# Reading a nanobody interface on a Clostridium bacteriocin immunity protein

The nanobody in this series covers a mostly helical surface on a bacteriocin immunity protein from Clostridium. A loop near the start of the target chain leads into a helix that mixes glutamates with leucines, and a later helical stretch adds a lysine, a leucine and an arginine alongside.

Target sequence: MKREKISIEEQAELLLNEFKEMYEPKNKIIDEIILKEQNNLSKGEIPQVVLKHVVVAIYRVVFIEKVTVGDSAYKLLQRMDKLSRSNGWLPFGIVNPF

Starting nanobody: EVQLVESGGGLVKPGGSLRLSCAASGFTLSLNIIAWFRQAPGKEREFVSKIALKGRTDYADSVKGRFTISRDNAKNSLYLQMNSLRAEDTAVYYCARESVDEFGDYGIWGQGTLVTVSS

Computed backbone of the complex, before any changes:
């Protein structure tokens, strides 16, 4: 039943889509961060950079606004953070800055 | 509740056509990767077709040119148009959603719809 893993771009898209749908309680600032970075990804930004931006920005909102995103959504953030440190699919000569 | 329900299977003669449907509920189909698989008697389940988030389609070699995957976001549904059917296409057809917990795996499956291609 397994197939080859989907591209890092598609993995990032799925993680962002799932996070946006599942995180609770809903938060306008978090929604805006996700939408901005979904747009950046669709414009061809490097998926690892997009994911790191999301992870850093959302944790900052959590800390400053003293909100939660829920346990399942935190797992997705951890998945995003791990994927953001991946060197797979980076253009030749570009090193993952994270 | 997250659910996938297939329909449209039946008996058809070789060379005929069928259109399978997969209705999704409890999640937005266009934000996910959903694929068609099939399982013939005594065989392992095999990939048939998928549609990527941006709409690019992918097909198993055995069905290329004969099968067309599509989706209708307004109806939250996935379709498989099957043309030029052959006896080897006889199988139970499933739709399934790619798991975000383990990419490459499909975590949610429909019950299946039987397609029989026989004279």
């Amino acid at each position: 039943m397994k197939r080859e893993k989907i591209s890092i771009e598609e993995q990032a898209e799925l993680l962002l889509n799932e996070f946006k749908e599942m995180y609770e309680p809903k938060n306008k600032i978090i929604d805006e961060i996700i939408l901005k970075e979904q747009n950046n990804l669709s414009k061809g930004e490097i998926p690892q950079v997009v994911l790191k931006h999301v992870v850093v920005a959302i944790y900052r909102v959590v800390f400053i606004e003293k909100v939660t995103v829920g346990d399942s959504a935190y797992k997705l953030l951890q998945r995003m953070d791990k994927l953001s440190r991946s060197n797979g699919w980076l253009p030749f000569g570009i090193v993952n800055p994270f | 509740e997250v659910q996938l329900v297939e329909s449209g299977g039946g008996l058809v003669k070789p060379g005929g056509s069928l259109r399978l449907s997969c209705a999704a509920s409890g999640f937005t189909l266009s934000l996910n990767i959903i694929a068609w698989f099939r399982q013939a008697p005594g065989k392992e389940r095999e990939f048939v077709s998928k549609i990527a988030l941006k709409g690019r389609t992918d097909y198993a070699d055995s069905v290329k040119g004969r099968f067309t995957i599509s989706r209708d976001n307004a109806k939250n549904s996935l379709y498989l148009q099957m043309n030029s059917l052959r006896a080897e296409d006889t199988a139970v057809y499933y739709c399934a959603r790619e798991s975000v917990d383990e990419f490459g795996d499909y975590g949610i499956w429909g019950q299946g719809t039987l397609v029989t291609v026989s004279s």

All structures and binding outcomes here come from computation, not measurement. Each mutant is built from the baseline, the best design so far, and compared with it. Mutations are always in the nanobody, and numbering runs sequentially along each chain instead of following an antibody scheme.

## CDR2 and CDR3 across the site

What happens on changing aspartate 58 to tyrosine and glycine 104 to alanine? Both original residues engage the target's Arg3, Asp58 by a salt bridge and Gly104 by a hydrogen bond between backbones.

Prediction: The pair is harmful. The mutant cannot be placed reliably on the target, so its contacts offer no explanation. Losing the charge or glycine's backbone freedom could be responsible.

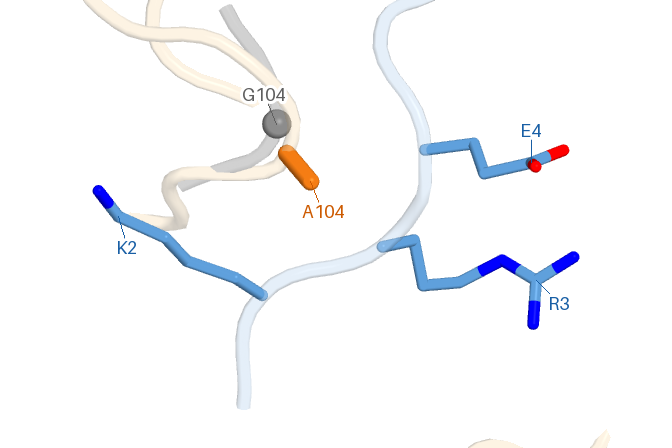
Glycine 104 to alanine, overlaid on the earlier pose near target Lys2, Arg3 and Glu4, with the old residue gray, the new orange and the target blue. The close-ups each come from a single predicted structure, whose polar contacts are dashed; some don't hold up in repeat predictions, and the text doesn't count them.

How about phenylalanine 103 to leucine with tyrosine 106 to arginine? Phe103 nestles against the target's Ile6, Gln11, Leu14 and Leu15, while Tyr106 grazes its Met1.

Prediction: This mutant is deleterious, and its position on the target is uncertain. Leucine may underfill the largely nonpolar patch, though either mutation could be at fault.

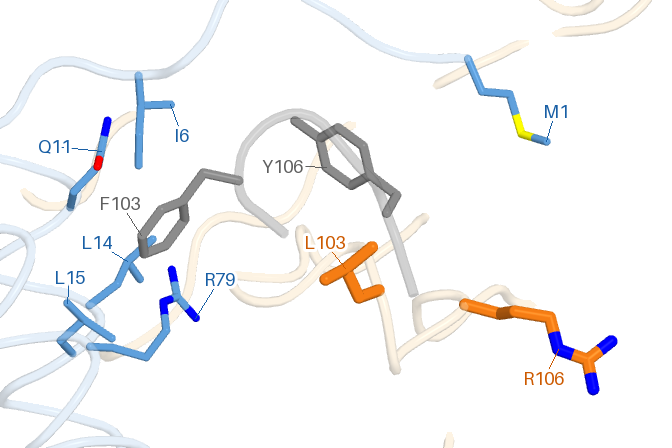
Phenylalanine 103 to leucine and tyrosine 106 to arginine, overlaid on the earlier pose near target Met1, Ile6, Gln11 and Leu14.

What follows from leucine 53 to proline and aspartate 101 to leucine? Leu53 rests on the target's Glu13 and Leu14, and the backbone of Asp101 hydrogen-bonds to target Arg79.

Prediction: Together they are helpful, and this mutant becomes the baseline. Pro53 keeps the Leu14 contact, while Leu101 lightly brushes target Lys75, Leu76 and Arg79. Elsewhere, the binder's Thr28 gains a hydrogen bond to Glu21 and its Arg56 a salt bridge to Glu10, while its Lys54 loses Glu9 and its Val100 loses Arg79. Leucine may suit the hydrocarbon around target Leu76 better than aspartate, but the mutations are not separated here.

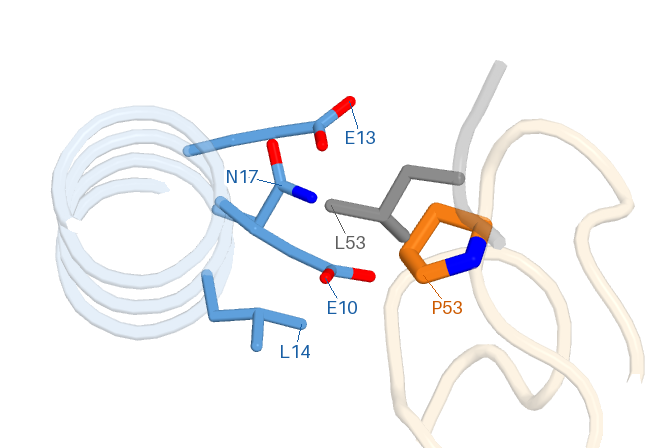
Leucine 53 to proline, beside target Glu10, Glu13, Leu14 and Asn17.

And alanine 52 to arginine, combined with proline 53 to leucine? In CDR2, Ala52 only just reaches the target's Glu10, and Pro53 leans on its Leu14.

Prediction: The combination is beneficial, and both mutations carry forward. Arg52 hydrogen-bonds to the backbone of target Glu4, and the restored Leu53 covers target Glu13 and Leu14 again. The binder's Lys54 gains a salt bridge to Glu13, while its Arg56 loses the one to Glu10. Arginine's reach and leucine's broader packing may both contribute.

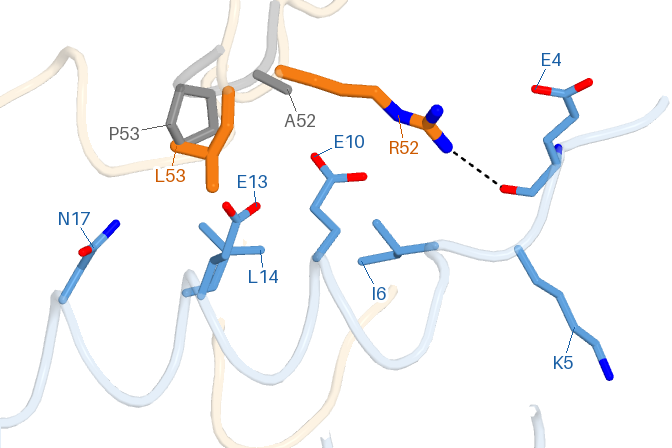
Alanine 52 to arginine and proline 53 to leucine, with target Glu4, Glu10, Glu13 and Leu14.

## The acidic helix and the loop before it

What is the effect of leucine 31 to glutamine plus arginine 56 to serine? Leu31, in CDR1, lies against target Asn17 and Glu21 and bonds to Asn17 through its backbone. Arg56 now forms a salt bridge with target Glu4.

Prediction: The change is strongly harmful. No dependable complex emerges, so lost packing and lost charge pairing remain only possible causes.

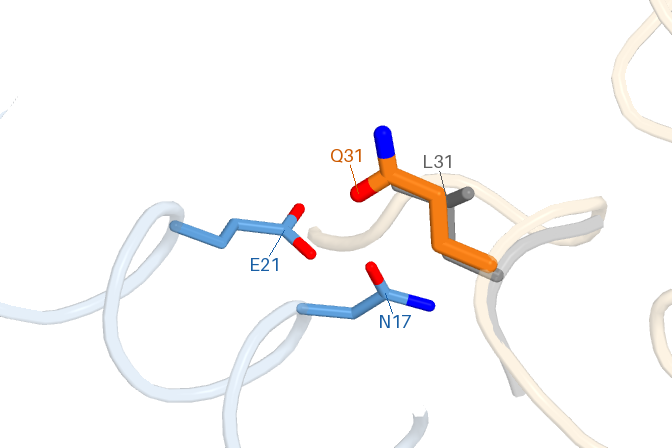
Leucine 31 to glutamine, beside target Asn17 and Glu21.

How does asparagine 32 to phenylalanine fare alongside phenylalanine 103 to arginine? Asn32 skims the target's Leu14, Glu18 and Glu21, while Phe103 presses against its Ile6, Gln11 and Leu14.

Prediction: This pair is severely deleterious, with no trustworthy binding geometry. It plausibly creates mismatches at both sites, putting a nonpolar ring near acids and a charge on a greasy patch.

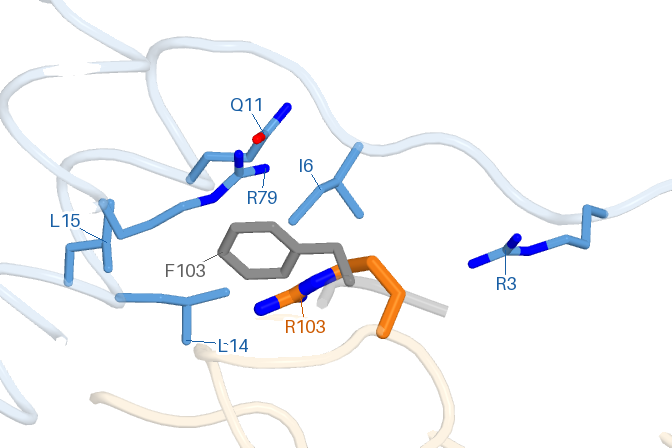
Phenylalanine 103 to arginine, among target Ile6, Gln11, Leu14 and Leu15.

What does arginine 52 to methionine do? Arg52 donates a hydrogen bond to the backbone of target Glu4.

Prediction: It is very harmful. Met52 makes only glancing contact with target Glu4 and Glu10, nearby salt bridges rearrange, and the binder's Thr28 loses its hydrogen bonding to Glu21. Methionine is long but its side chain has no hydrogen-bond donor, which probably matters here.

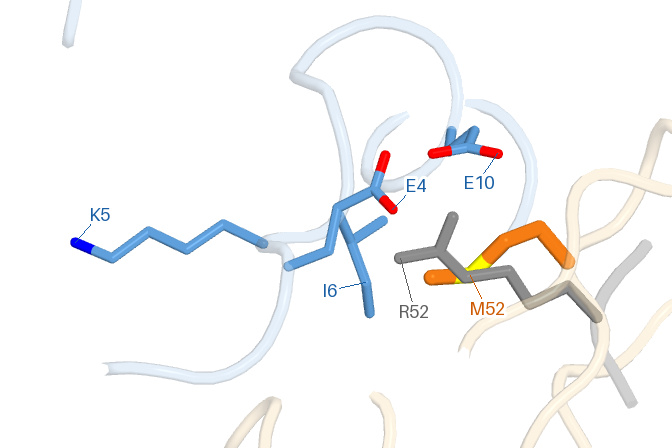
Arginine 52 to methionine, near target Glu4, Lys5, Ile6 and Glu10.

## The target's leucines and their surroundings

What about leucine 101 to glutamine? In the baseline, Leu101 sits against target Lys75 and Leu76, with its backbone bonded to target Arg79.

Prediction: Glutamine is deleterious. The backbone bond survives, but the side-chain packing disappears. That suggests a nonpolar group is useful against Leu76 and the carbon stem of Lys75.

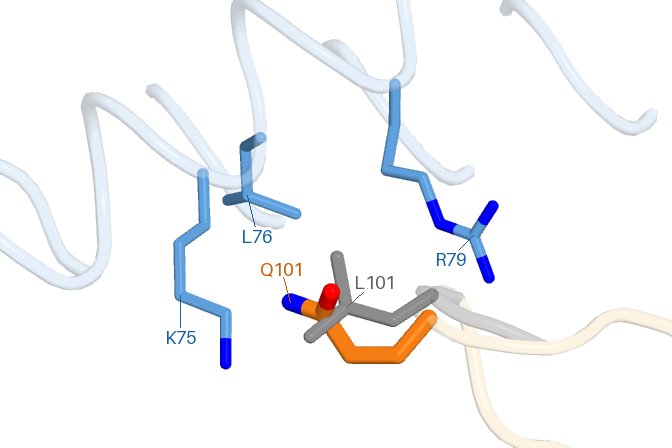
Leucine 101 to glutamine, beside target Lys75, Leu76 and Arg79.

How does the design respond to valine 100 to methionine? This CDR3 valine tucks against the target's Leu14, Leu15 and Glu18.

Prediction: The mutation is highly deleterious. There is no reliable placement from which to read contacts, but a long, flexible chain may fit poorly where compact valine sits.

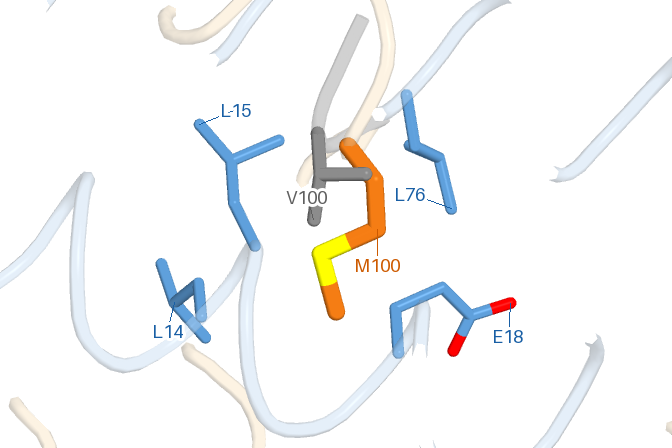
Valine 100 to methionine, among target Leu14, Leu15, Glu18 and Leu76.

What if asparagine 32 to phenylalanine comes with phenylalanine 103 to threonine? Asn32 is at the fringe of target Leu14, Glu18 and Glu21, and Phe103 covers target Ile6, Gln11 and Leu14.

Prediction: These mutations are strongly harmful and leave the docking unresolved. Small, polar threonine is probably a poor substitute for the ring, although Phe32 may share the blame.

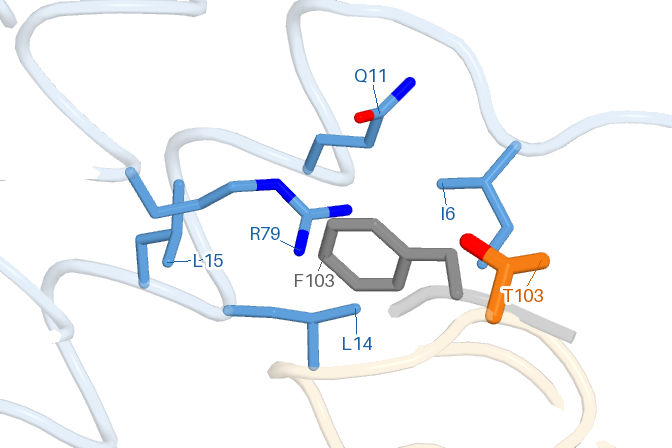
Phenylalanine 103 to threonine, with target Ile6, Gln11, Leu14 and Leu15.

Where does arginine 52 to leucine lead? The arginine side chain reaches the target's loop to bond with the Glu4 backbone.

Prediction: Leucine is severely harmful. It settles against target Glu10 without replacing the hydrogen bond. The binder's Thr28 also loses its backbone bond to Glu21, and its Arg97 a salt bridge to Glu18. Taken with methionine, this suggests that position 52 needs hydrogen bonding or positive charge as well as bulk.

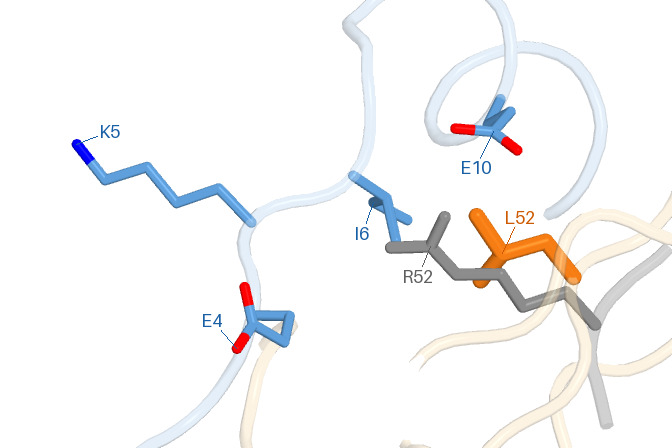
Arginine 52 to leucine, near target Glu4, Lys5, Ile6 and Glu10.

What comes of phenylalanine 103 to tyrosine? This adds a hydroxyl to the ring that contacts target Ile6, Gln11 and Leu14.

Prediction: The addition is strongly deleterious. Tyr103 meets target Lys5 and Gln11, giving up Ile6 and Leu14. Burying a hydroxyl without a partner is costly, which may draw the ring away from the nonpolar patch.

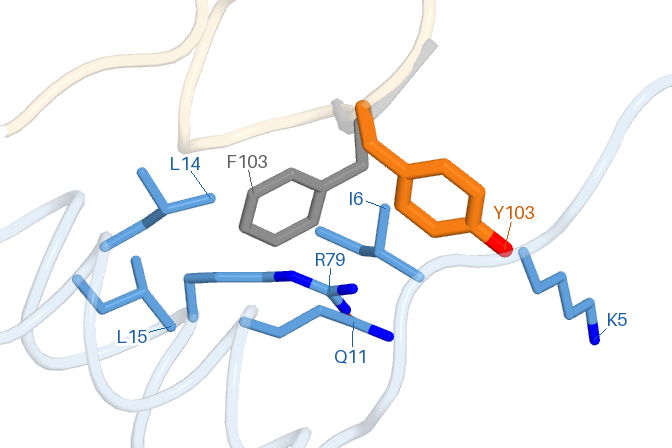
Phenylalanine 103 to tyrosine, with target Lys5, Ile6, Gln11 and Leu14.

## Around target Glu18 and out to the rim

How does asparagine 32 to arginine turn out? Asn32 has only faint contact with the target's Leu14, Glu18 and Glu21.

Prediction: Arginine is beneficial and joins the baseline. It lies along Glu18 and forms salt bridges with both Glu18 and Glu21. In a helix, residues this far apart share a face, so a long, positive side chain is likely well suited to span them.

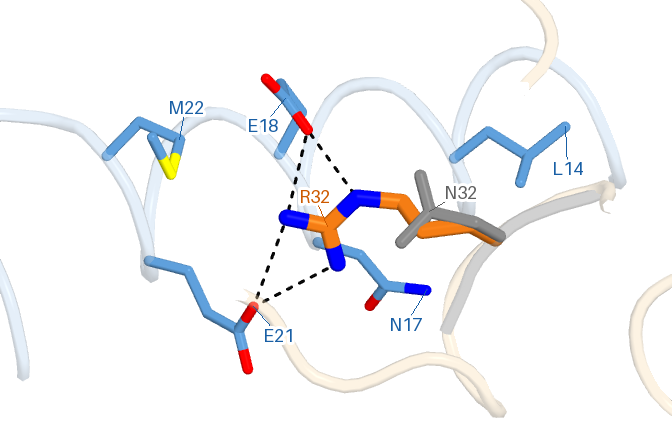
Asparagine 32 to arginine, facing target Leu14, Asn17, Glu18 and Glu21.

What does arginine 32 to phenylalanine bring? Arg32 pairs its charge with target Glu18 and Glu21.

Prediction: The swap is very harmful. Phe32 contacts target Leu14, Asn17 and Glu18 but cannot form salt bridges. The binder's Arg97 picks up Glu21, while its Thr28 loses hydrogen bonding there. Extra packing apparently cannot make up for the lost polar interactions.

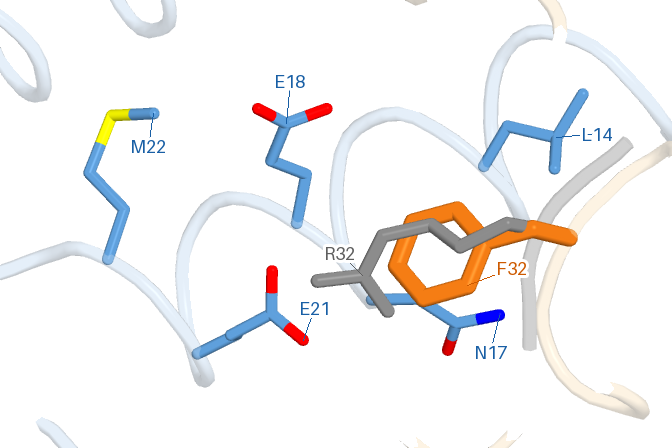
Arginine 32 to phenylalanine, facing target Leu14, Asn17, Glu18 and Glu21.

What happens with aspartate 58 to asparagine? In the current baseline, Asp58 just grazes target Arg3.

Prediction: The mutation is neutral, and the baseline keeps aspartate. Asn58 has no consistent target partner, while the binder's Phe47 gains contact with target Met1. The charge at 58 seems to matter little in this arrangement.

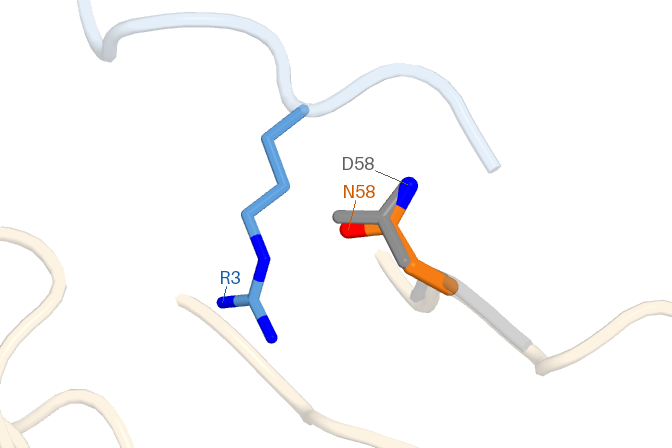
Aspartate 58 to asparagine, near target Arg3.

And valine 100 to tryptophan? Val100 occupies the surface formed by target Leu14, Leu15 and Glu18.

Prediction: Tryptophan is harmful. It keeps Glu18 but leaves Leu14 and Leu15 for target Met22, Lys75 and Leu76, and the binder's Leu101 loses its packing against the latter pair. The large ring appears to displace its own neighbor.

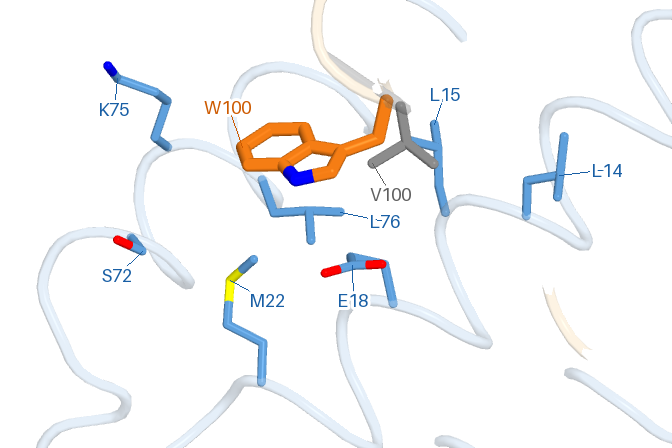
Valine 100 to tryptophan, among target Leu14, Leu15, Glu18, Met22, Lys75 and Leu76.

How do arginine 32 to phenylalanine and phenylalanine 103 to leucine behave together? Arg32 bridges target Glu18 and Glu21, and Phe103 rests on target Ile6, Gln11 and Leu14.

Prediction: They are highly deleterious. Phe32 touches target Asn17 and Glu18 without salt bridges, and Leu103 keeps Ile6 and Gln11 but misses Leu14. Phe32 alone already carries a large penalty, so leucine's share is unclear.

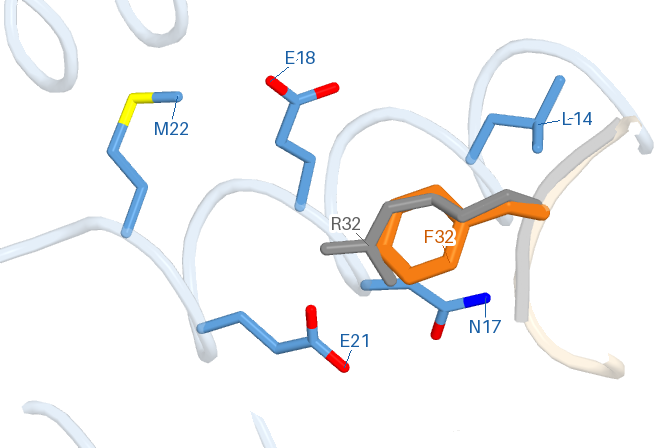
Arginine 32 to phenylalanine in the double mutant, with target Asn17, Glu18 and Glu21.

What is the result of arginine 97 to lysine? Arg97, at the base of CDR3, forms a salt bridge with target Glu18.

Prediction: Lysine is helpful and is kept. The salt bridge persists, and the binder's framework Val2 gains contact with target Met22. The slimmer side chain may let the nanobody settle differently, though the contacts do not establish why.

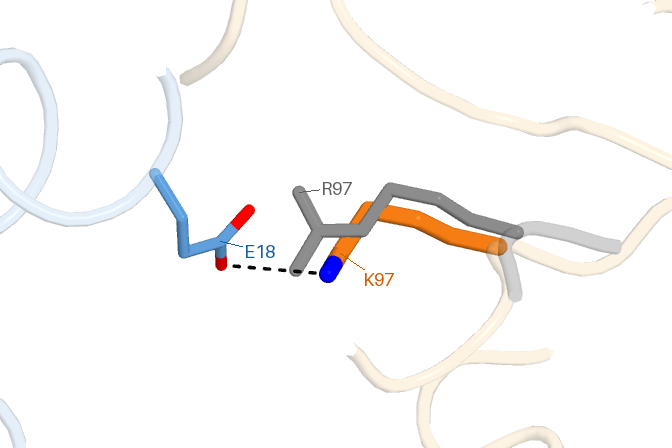
Arginine 97 to lysine, beside target Glu18.

## The whole interface

The Lys97 mutant is the best design of the series and is predicted to be far better than the start. It carries asparagine 32 to arginine, alanine 52 to arginine, arginine 97 to lysine and aspartate 101 to leucine, with position 53 back at leucine.

Final nanobody: EVQLVESGGGLVKPGGSLRLSCAASGFTLSLRIIAWFRQAPGKEREFVSKIRLKGRTDYADSVKGRFTISRDNAKNSLYLQMNSLRAEDTAVYYCAKESVLEFGDYGIWGQGTLVTVSS

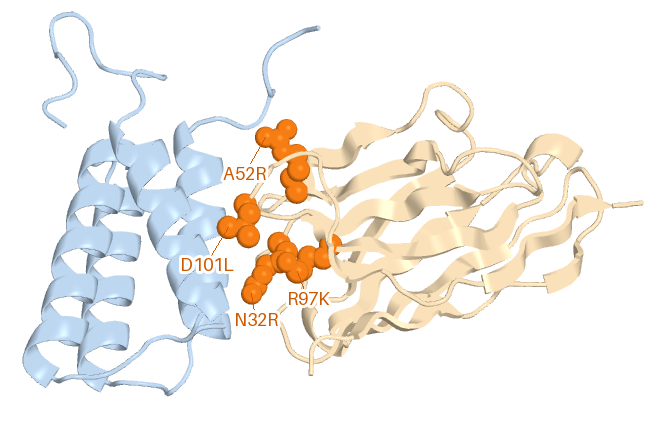
The final complex, with the target pale blue, the nanobody pale orange and side chains that differ from the start as orange spheres.

The predictions favor a closely fitted nonpolar center. The binder's Phe103 and Ile33 cover target Ile6 and Leu14, and its Leu53 meets Glu13 and Leu14. Its compact Val100 sits on target Leu14 and Leu15, and its Leu101 extends the packing to Lys75 and Leu76.

Around that center, they favor positive side chains facing the target's glutamates: arginine at 32 for Glu18 and Glu21, lysine at 97 for Glu18, and arginine at 52, which pairs with Glu10 in the final model. The binder's Thr28 and Leu31 add hydrogen bonds to target Glu21 and Asn17, respectively, while position 58 tolerates asparagine.

The changes to avoid, by these predictions, are nonpolar replacements for the arginines at 32 and 52, larger side chains at 100, a polar residue such as glutamine at 101, and even an added hydroxyl on the ring at 103.